# Editing an antibody Fv against a bacterial HPr family phosphocarrier protein

Target, HPr family phosphocarrier protein: MRVGNLYEVEVTLQNSQGMHVRPAKLFVELAIKFSSHVDVVFKDLSANGKSIMGLLGLLAYKGCTLKIRATGDDAQEAVTALAKLVNSGFNEE

Starting Fv, with heavy (HC) and light (LC) chains each numbered sequentially: VH: QVQLVQSGAEVKKPGASVKVSCKASGYTFTSYGMHWVRQAPGQGLEWVGWIRNYYGYTFYAQKFRGRVTMTRDTSISTAYMELSRLRSDDTAVYYCARGARPGSADDFGYWGRGTLVTVSS VL: QAVLTQPPSVSGAPGQRVTISCTGSSSNIDLFLFFHWYQQLPGTAPKLLIYGDNKRPSGVPDRFSGSKSGTSASLAITGLQAEDEADYYCQSFDLKLMATVFGGGTQLTVL

The predicted pose of the binder on its target:
């Protein structure tokens, strides 16, 4: 859903270790391919989706709900791709 | 307006510890993290580590692991860096720095004025 | 080990264009994310000049620009002014080290 170049989706972390180093690296490596600004929201915290330390600092665990928010010309493509990555469990247990 | 006010200069002997403070104002402290960066006299910038103020989660440069501890007190919006087992090559100005935008930990948008720590026998 | 390499010094006359390079080592060439640049005037803290490879914070003149090509980043200063005489640092995140790294710094002299 778009409101003025903003798209967002909710996803649930599937992988057993949550947002640890490997998932954070994969997320950022995908996110930087898009020109849009990307935020990942967990509870009261927001992290820049293109920042590994920002994502690690969320301390997000398996089963938690994250909101992926993107703003920019390719924002819809960005949230779609990133949501797919999260929903795959970053291809790990 | 964002302000980062650091504690005053320190003189220490080798083997001692130092704890530098960085009091933040002008923003929601727990929405950001705090970086620490040092600069030896006449030398370049060297990243020491980062703390996520909300949780107290820390991420240290490999060189300082085992000697650095970063903490914060959210009730007074203050971050701390403690460096132990000091040696003469730890002599430097120590800066605290915050990212330019909420949730960003990859750039250093705001800097304290620095705290000179001198380690001499 | 220096992870990001900058020339130790550059110089230019007022009004000229200078560039400062920032190059990752071969062992880390494909592991850097965004490049950021800082200006440090004598006796002062660094100041963010360029972030996200090529974006300027509010208040930074448009004669400062950044670019990235492969594993190299470049800072360009056009219309050089005496007040630009400072040290300049590039910075990025090294994915192999999982650490923020700075370049060694470049001393800009305005002639």
């Amino acid at each position: 859903m778009r409101v003025g170049n903003l798209y967002e989706v909710e996803v649930t972390l599937q992988n057993s270790q949550g947002m640890h180093v490997r998932p954070a690296k994969l997320f950022v490596e995908l996110a930087i391919k898009f020109s849009s600004h990307v935020d990942v929201v967990f509870k009261d915290l927001s992290a820049n989706g293109k920042s590994i330390m920002g994502l690690l600092g969320l301390l997000a665990y398996k089963g938690c709900t994250l909101k992926i928010r993107a703003t920019g010309d390719d924002a819809q493509e960005a949230v779609t791709a990133l949501a797919k990555l999260v929903n795959s469990g970053f291809n790990e247990e | 307006q964002v302000q980062l006010v650091q504690s005053g200069a320190e003189v220490k002997k080798p083997g001692a510890s130092v704890k530098v403070s960085c009091k933040a104002s002008g923003y929601t402290f727990t929405s950001y993290g705090m970086h620490w960066v040092r600069q030896a006299p006449g030398q370049g910038l060297e990243w020491v580590g980062w703390i996520r103020n909300y949780y107290g989660y820390t991420f240290y440069a490999q060189k300082f692991r085992g000697r650095v501890t970063m903490t914060r007190d959210t009730s007074i919006s203050t971050a701390y860096m403690e460096l132990s087992r000091l040696r003469s090559d730890d002599t430097a100005v120590y800066y605290c720095a915050r990212g330019a935008r909420p949730g960003s930990a990859d750039d250093f948008g705001y800097w304290g004025r620095g705290t000179l720590v001198t380690v001499s026998s | 080990q220096a992870v990001l390499t900058q020339p130790p010094s550059v110089s230019g006359a007022p009004g000229q264009r200078v560039t400062i390079s920032c190059t990752g080592s071969s062992s880390n060439i494909d592991l850097f994310l965004f490049f950021h640049w800082y200006q440090q005037l004598p006796g002062t803290a660094p100041k963010l000049l360029i972030y996200g490879d090529n974006k300027r914070p509010s208040g930074v003149p448009d004669r400062f620009s950044g670019s990235k090509s492969g594993t190299s980043a470049s800072l360009a200063i056009t219309g050089l002014q005496a007040e630009d005489e400072a040290d300049y640092y590039c910075q990025s995140f090294d994915l192999k080290l999982m650490a923020t790294v700075f370049g060694g710094g470049t001393q800009l002299t305005v002639l």

All structures and outcomes here came from computed predictions, not from measurements.

## HC CDR2 and CDR3

Design 1 introduced F to L at HC position 59 and S to T at HC position 104, which lowered predicted binding relative to the starting Fv. HC F59 had rested against the helical target residue M53, but leucine only grazed it, and HC W47 lost its contact there too. HC T104 merely brushed target N48 and S51. Looser packing around the methionine was a plausible cause.

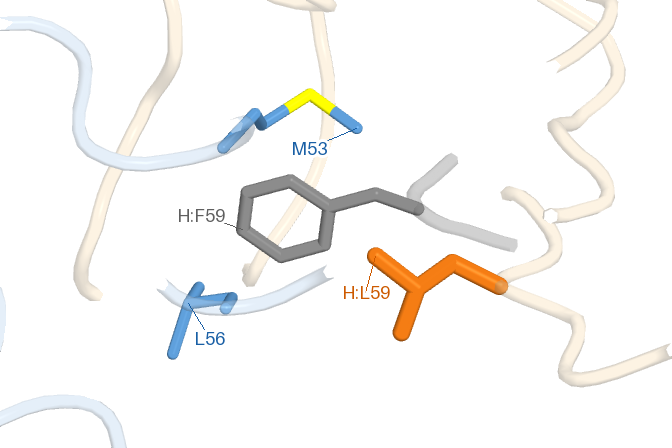
F to L at HC position 59 near target M53 and L56, with the old side chain gray, the new one orange and the target residues blue. Dashes in these pictures mark polar contacts in a single prediction; a bond that most other predictions lack is treated as absent in the text.

Design 2 combined R to N at HC position 52 with A to S at HC position 105, and the prediction was impaired binding. HC R52 had contacted target L45 and G57 and hydrogen-bonded to the S46 backbone, while HC A105 lay against target M53. No reliable bound structure emerged, so the cause stayed open.

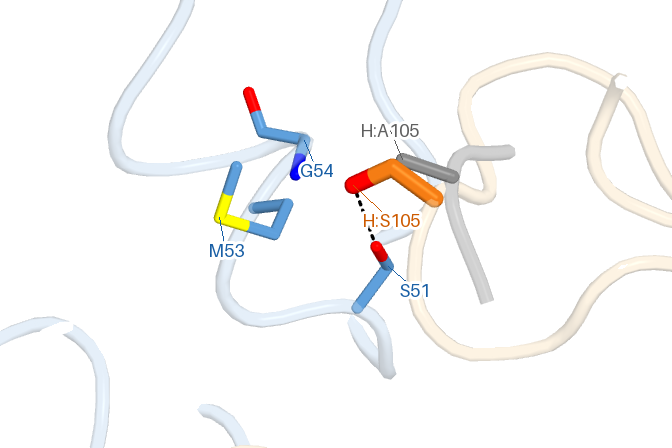
A to S at HC position 105, with target S51, M53 and G54.

Design 3 made R to Q at HC position 52 and Y to L at HC position 57: predicted binding improved over the starting Fv. HC Q52 traded arginine's contacts for a hydrogen bond to the target G57 backbone. HC L57 only skimmed target G57 and L59, where tyrosine had packed. HC S104 gained contact with target N48, although HC Y55 lost target L58. Smaller side chains may have let CDR2 settle more comfortably. This design became the current lead.

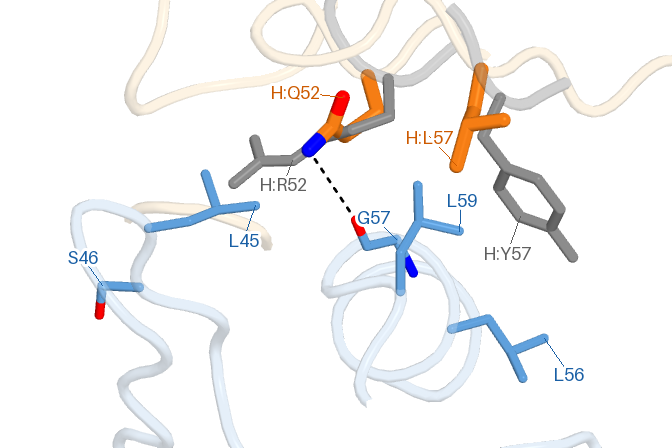
Y to L at HC position 57 and R to Q at HC position 52, with target L45, S46, L56, G57 and L59.

In design 4, R to Q at HC position 101 and A to H at HC position 105 hindered predicted binding. In the current lead, HC R101 touched target H37 and formed a salt bridge with D39, while HC A105 met target M53 and bonded through its backbone to S51. Neither replacement held a steady contact. Losing the charge pair, or fitting a rigid ring into alanine's space, could have been responsible.

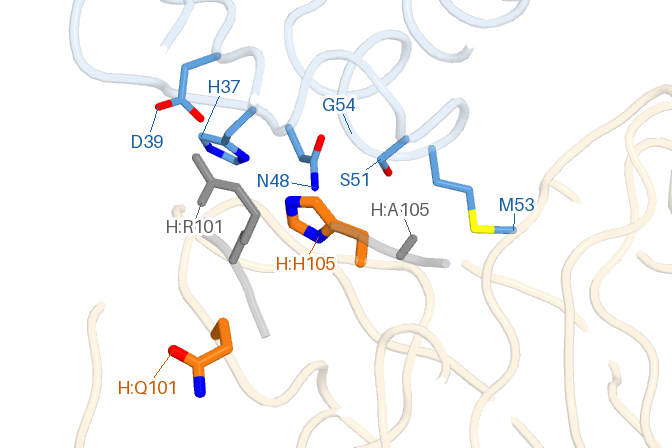
A to H at HC position 105 and R to Q at HC position 101, with target H37, D39, S51 and M53.

What design 5 did, with P to V at HC position 102 and K to R at LC position 96, was reduce predicted binding. Both proline and valine only grazed the target strand at S46 and N48, and neither LC side chain engaged the target steadily. HC S104 lost its packing with target N48. The contacts explained little, though proline may have helped shape HC CDR3.

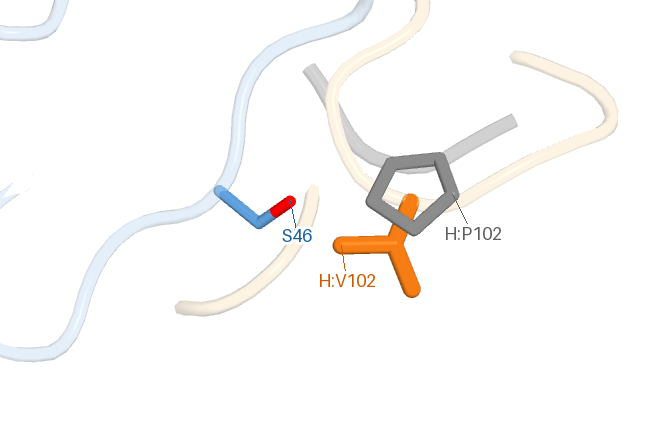
P to V at HC position 102, with target S46.

Design 6, carrying Y to H at HC position 55 and L to A at HC position 57, was predicted to outperform the current lead. HC Y55 had leaned on target L45 and L59. Histidine kept the latter contact, settled against target G57 and hydrogen-bonded to its backbone, a bond that HC Q52 gave up. HC A57 nestled against target L59, and HC D106 gained a hydrogen bond to target S51. Compact residues seemed to suit this patch, where glycine leaves the target backbone accessible. Both edits were kept.

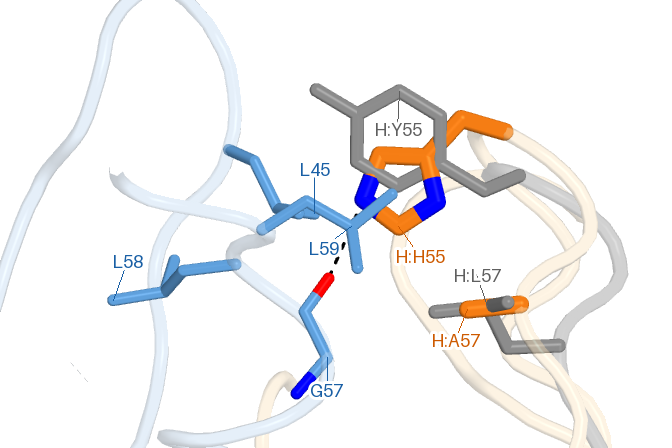
Y to H at HC position 55 and L to A at HC position 57, with target L45, G57, L58 and L59.

## The HC loops and LC CDR3 around target S51 to M53

Introducing D to I at HC position 106 and F to Y at LC position 93, in design 7, sharply lowered predicted binding. HC D106 had hydrogen-bonded to target S51, and LC F93 had covered target I52 and M53. The Fv adopted a different pose, with HC I106 on target F34 and LC Y93 on target L30 and K33. Isoleucine could not supply aspartate's hydrogen bond, but the added tyrosine hydroxyl might also have disturbed a nonpolar contact.

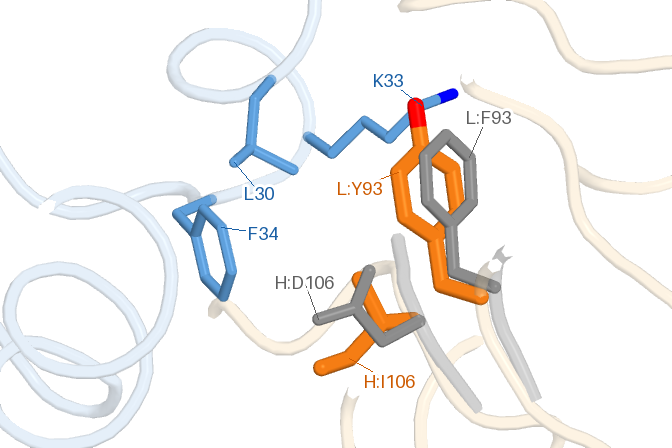
D to I at HC position 106 and F to Y at LC position 93, with target L30, K33 and F34 and the old binder overlaid on the new pose.

For design 8, A to E at HC position 105 and T to V at LC position 100, the prediction was improved binding. HC E105 kept the backbone bond to target S51 and extended its packing from target M53 to G54. LC V100, like threonine, only brushed target M53. HC D106 gained hydrogen bonds to the backbone of target I52 and M53, at the start of a helix, where exposed amides suit a carboxylate. These gains apparently outweighed a few packing losses elsewhere, and both edits were carried forward.

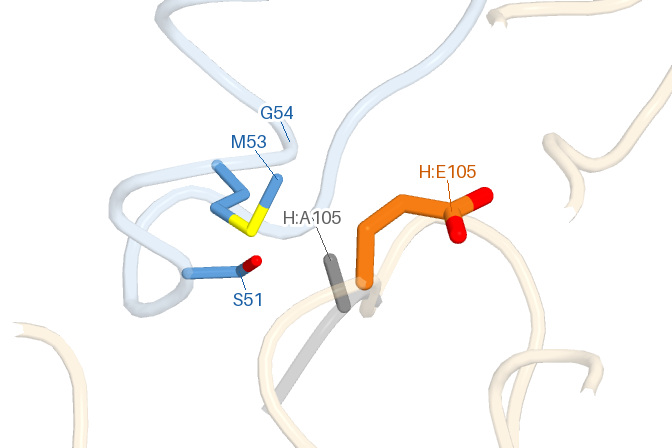
A to E at HC position 105, with target S51, M53 and G54.

Design 9 made H to V at HC position 55 and G to Q at HC position 103: predicted binding deteriorated greatly. HC H55 had bonded to the target G57 backbone, and HC G103 had paired backbone to backbone with target N48. Neither replacement stayed in contact, and HC W50, Q52 and A57 also lost packing. Valine lacked histidine's polar ring, and the turn in HC CDR3 may have needed glycine's flexibility.

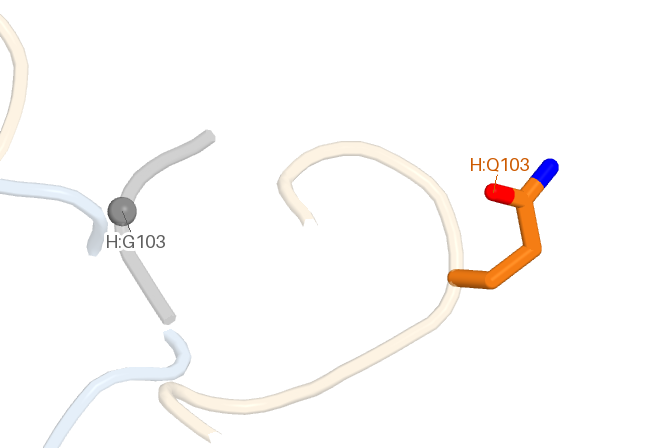
G to Q at HC position 103, with the old binder overlaid on the new pose and no target residue close enough to draw.

In design 10, E to L at HC position 105 and M to Y at LC position 98 hindered predicted binding. HC L105 retained glutamate's contacts with target S51, M53 and G54, and LC Y98 still met target V21. Elsewhere, HC F59 left target L56 and LC L95 left target I52. Contacts at the edited positions did not explain the decline.

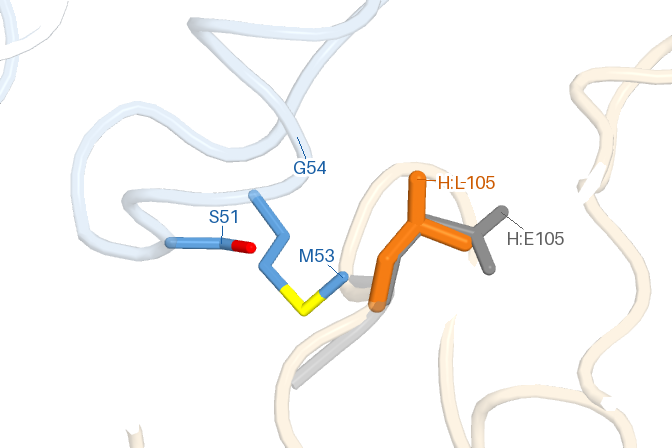
E to L at HC position 105, with target S51, M53 and G54.

The effect of design 11, Y to W at HC position 54 and D to N at HC position 106, was to reduce predicted binding severely. HC Y54 had lain against target D44 and L45, and HC D106 had bonded to target S51, I52 and M53. The variant could not be placed with confidence. Asparagine's similar shape suggested that aspartate's charge mattered, although the bulkier tryptophan could have contributed.

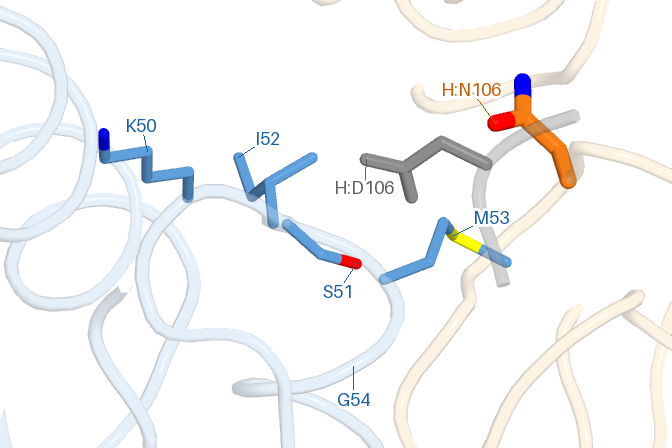
D to N at HC position 106, with target K50 through G54.

Design 12, carrying F to T at HC position 59 and D to S at HC position 106, was predicted to fall far below the current lead. It too gave no dependable pose. Serine was probably a poor substitute for a carboxylate at the start of the target helix, but the HC F59 ring that had touched target L56 was also gone.

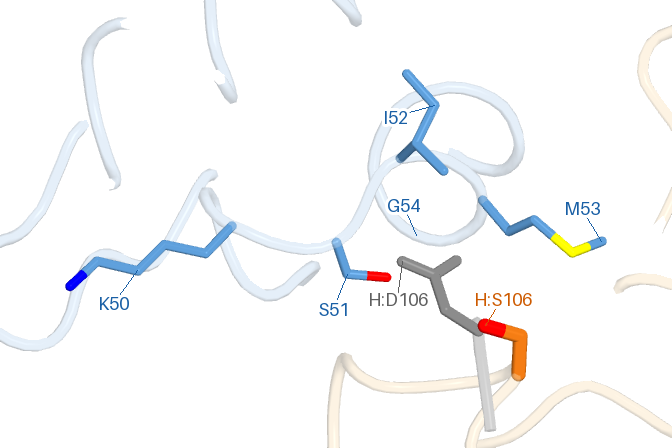
D to S at HC position 106, with target K50 through G54 and the variant overlaid on the earlier design's pose.

## The LC along target V21 to I32, and the HC loops

Introducing F to L at HC position 59 and L to I at LC position 95, in design 13, greatly lowered predicted binding. HC L59 lost phenylalanine's contact with target L56 and only grazed M53. LC L95 had rested on target K25 and I52, whereas isoleucine met V21. Branching nearer the backbone may have shifted LC CDR3, though the HC edit had also appeared in the weaker-ranked design 1.

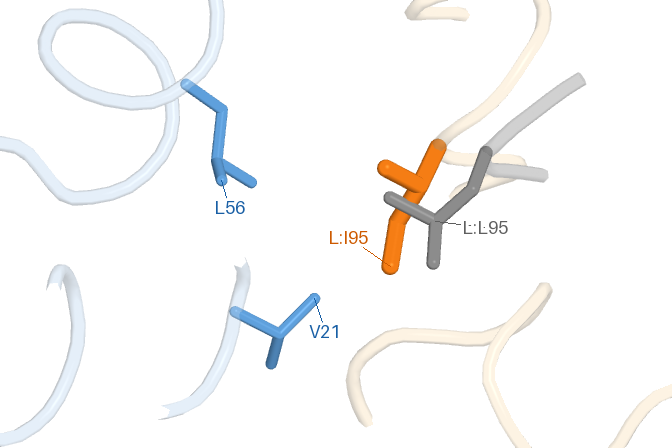
L to I at LC position 95, with target V21 and L56 and the old binder overlaid on the new pose.

For design 14, Y to F at HC position 54 and L to E at LC position 95, the prediction was improved binding. HC F54 still covered target D44 and L45, so that packing did not need the hydroxyl. LC E95 gave up target I52 but stayed against K25 and added a salt bridge to it, a plausible source of the gain. LC F32 moved onto target K25, V28 and I52, and LC D30 no longer sat near the like-charged target E29. Both edits joined the current lead.

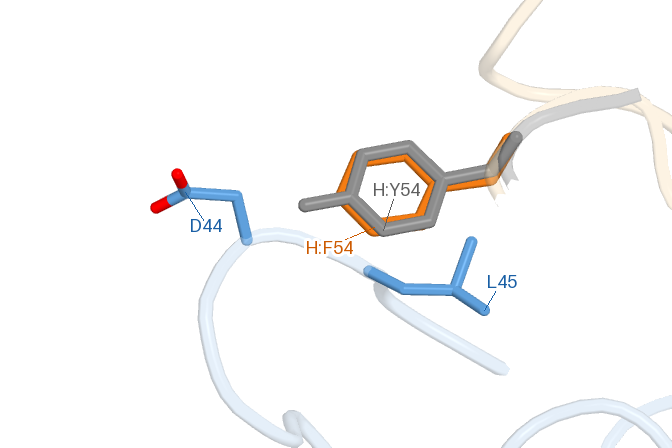
Y to F at HC position 54, with target D44 and L45.

Design 15 made S to H at HC position 104 and F to V at LC position 32: predicted binding held about steady. HC H104 kept serine's hydrogen bond to target N48 and added bonds from its backbone to target S51 and G54, but HC E105 lost its hold on target S51 and M53. LC V32 exchanged target I52 for E29, and LC D30 again approached that glutamate. Gains and losses seemed to cancel, and neither edit was kept.

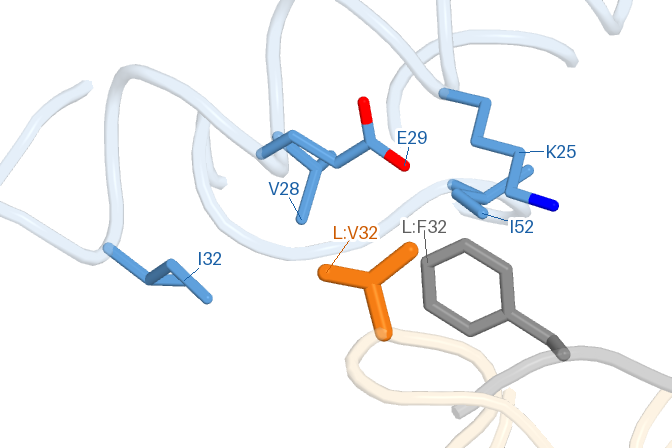
F to V at LC position 32, with target K25, V28, E29, I32 and I52 and the old binder overlaid on the new pose.

## The whole interface

Design 14 was the overall best, combining the edits of designs 3, 6, 8 and 14. It had a confidently modelled interface and was predicted to bind far better than the starting Fv.

Final sequence: VH: QVQLVQSGAEVKKPGASVKVSCKASGYTFTSYGMHWVRQAPGQGLEWVGWIQNFHGATFYAQKFRGRVTMTRDTSISTAYMELSRLRSDDTAVYYCARGARPGSEDDFGYWGRGTLVTVSS VL: QAVLTQPPSVSGAPGQRVTISCTGSSSNIDLFLFFHWYQQLPGTAPKLLIYGDNKRPSGVPDRFSGSKSGTSASLAITGLQAEDEADYYCQSFDEKLMAVVFGGGTQLTVL

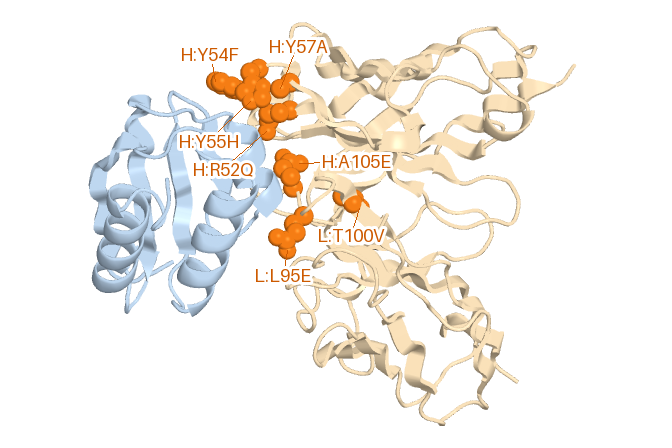
The final complex, with the target pale blue, the binder pale orange and side chains that differ from the start as orange spheres.

The predictions favored an aspartate at HC position 106, bonded to target S51 and the backbone of I52 and M53, with HC H35, HC W50 and LC F93 around that methionine. Nearby, they favored glutamate at HC position 105 and glycine at HC position 103 beside target N48. In HC CDR2, they preferred glutamine at position 52 and phenylalanine at 54 against target L45, with a hydrogen-bonding histidine at 55 and a small alanine at 57 near target G57 and L59. On the LC, they favored glutamate at position 95 opposite target K25.

Because edits came in pairs, these individual roles remained inferences. The changes to avoid were those accompanying the largest predicted losses: replacing HC D106, even with asparagine, removing HC H55 and G103 together, and pairing leucine at HC position 59 with isoleucine at LC position 95.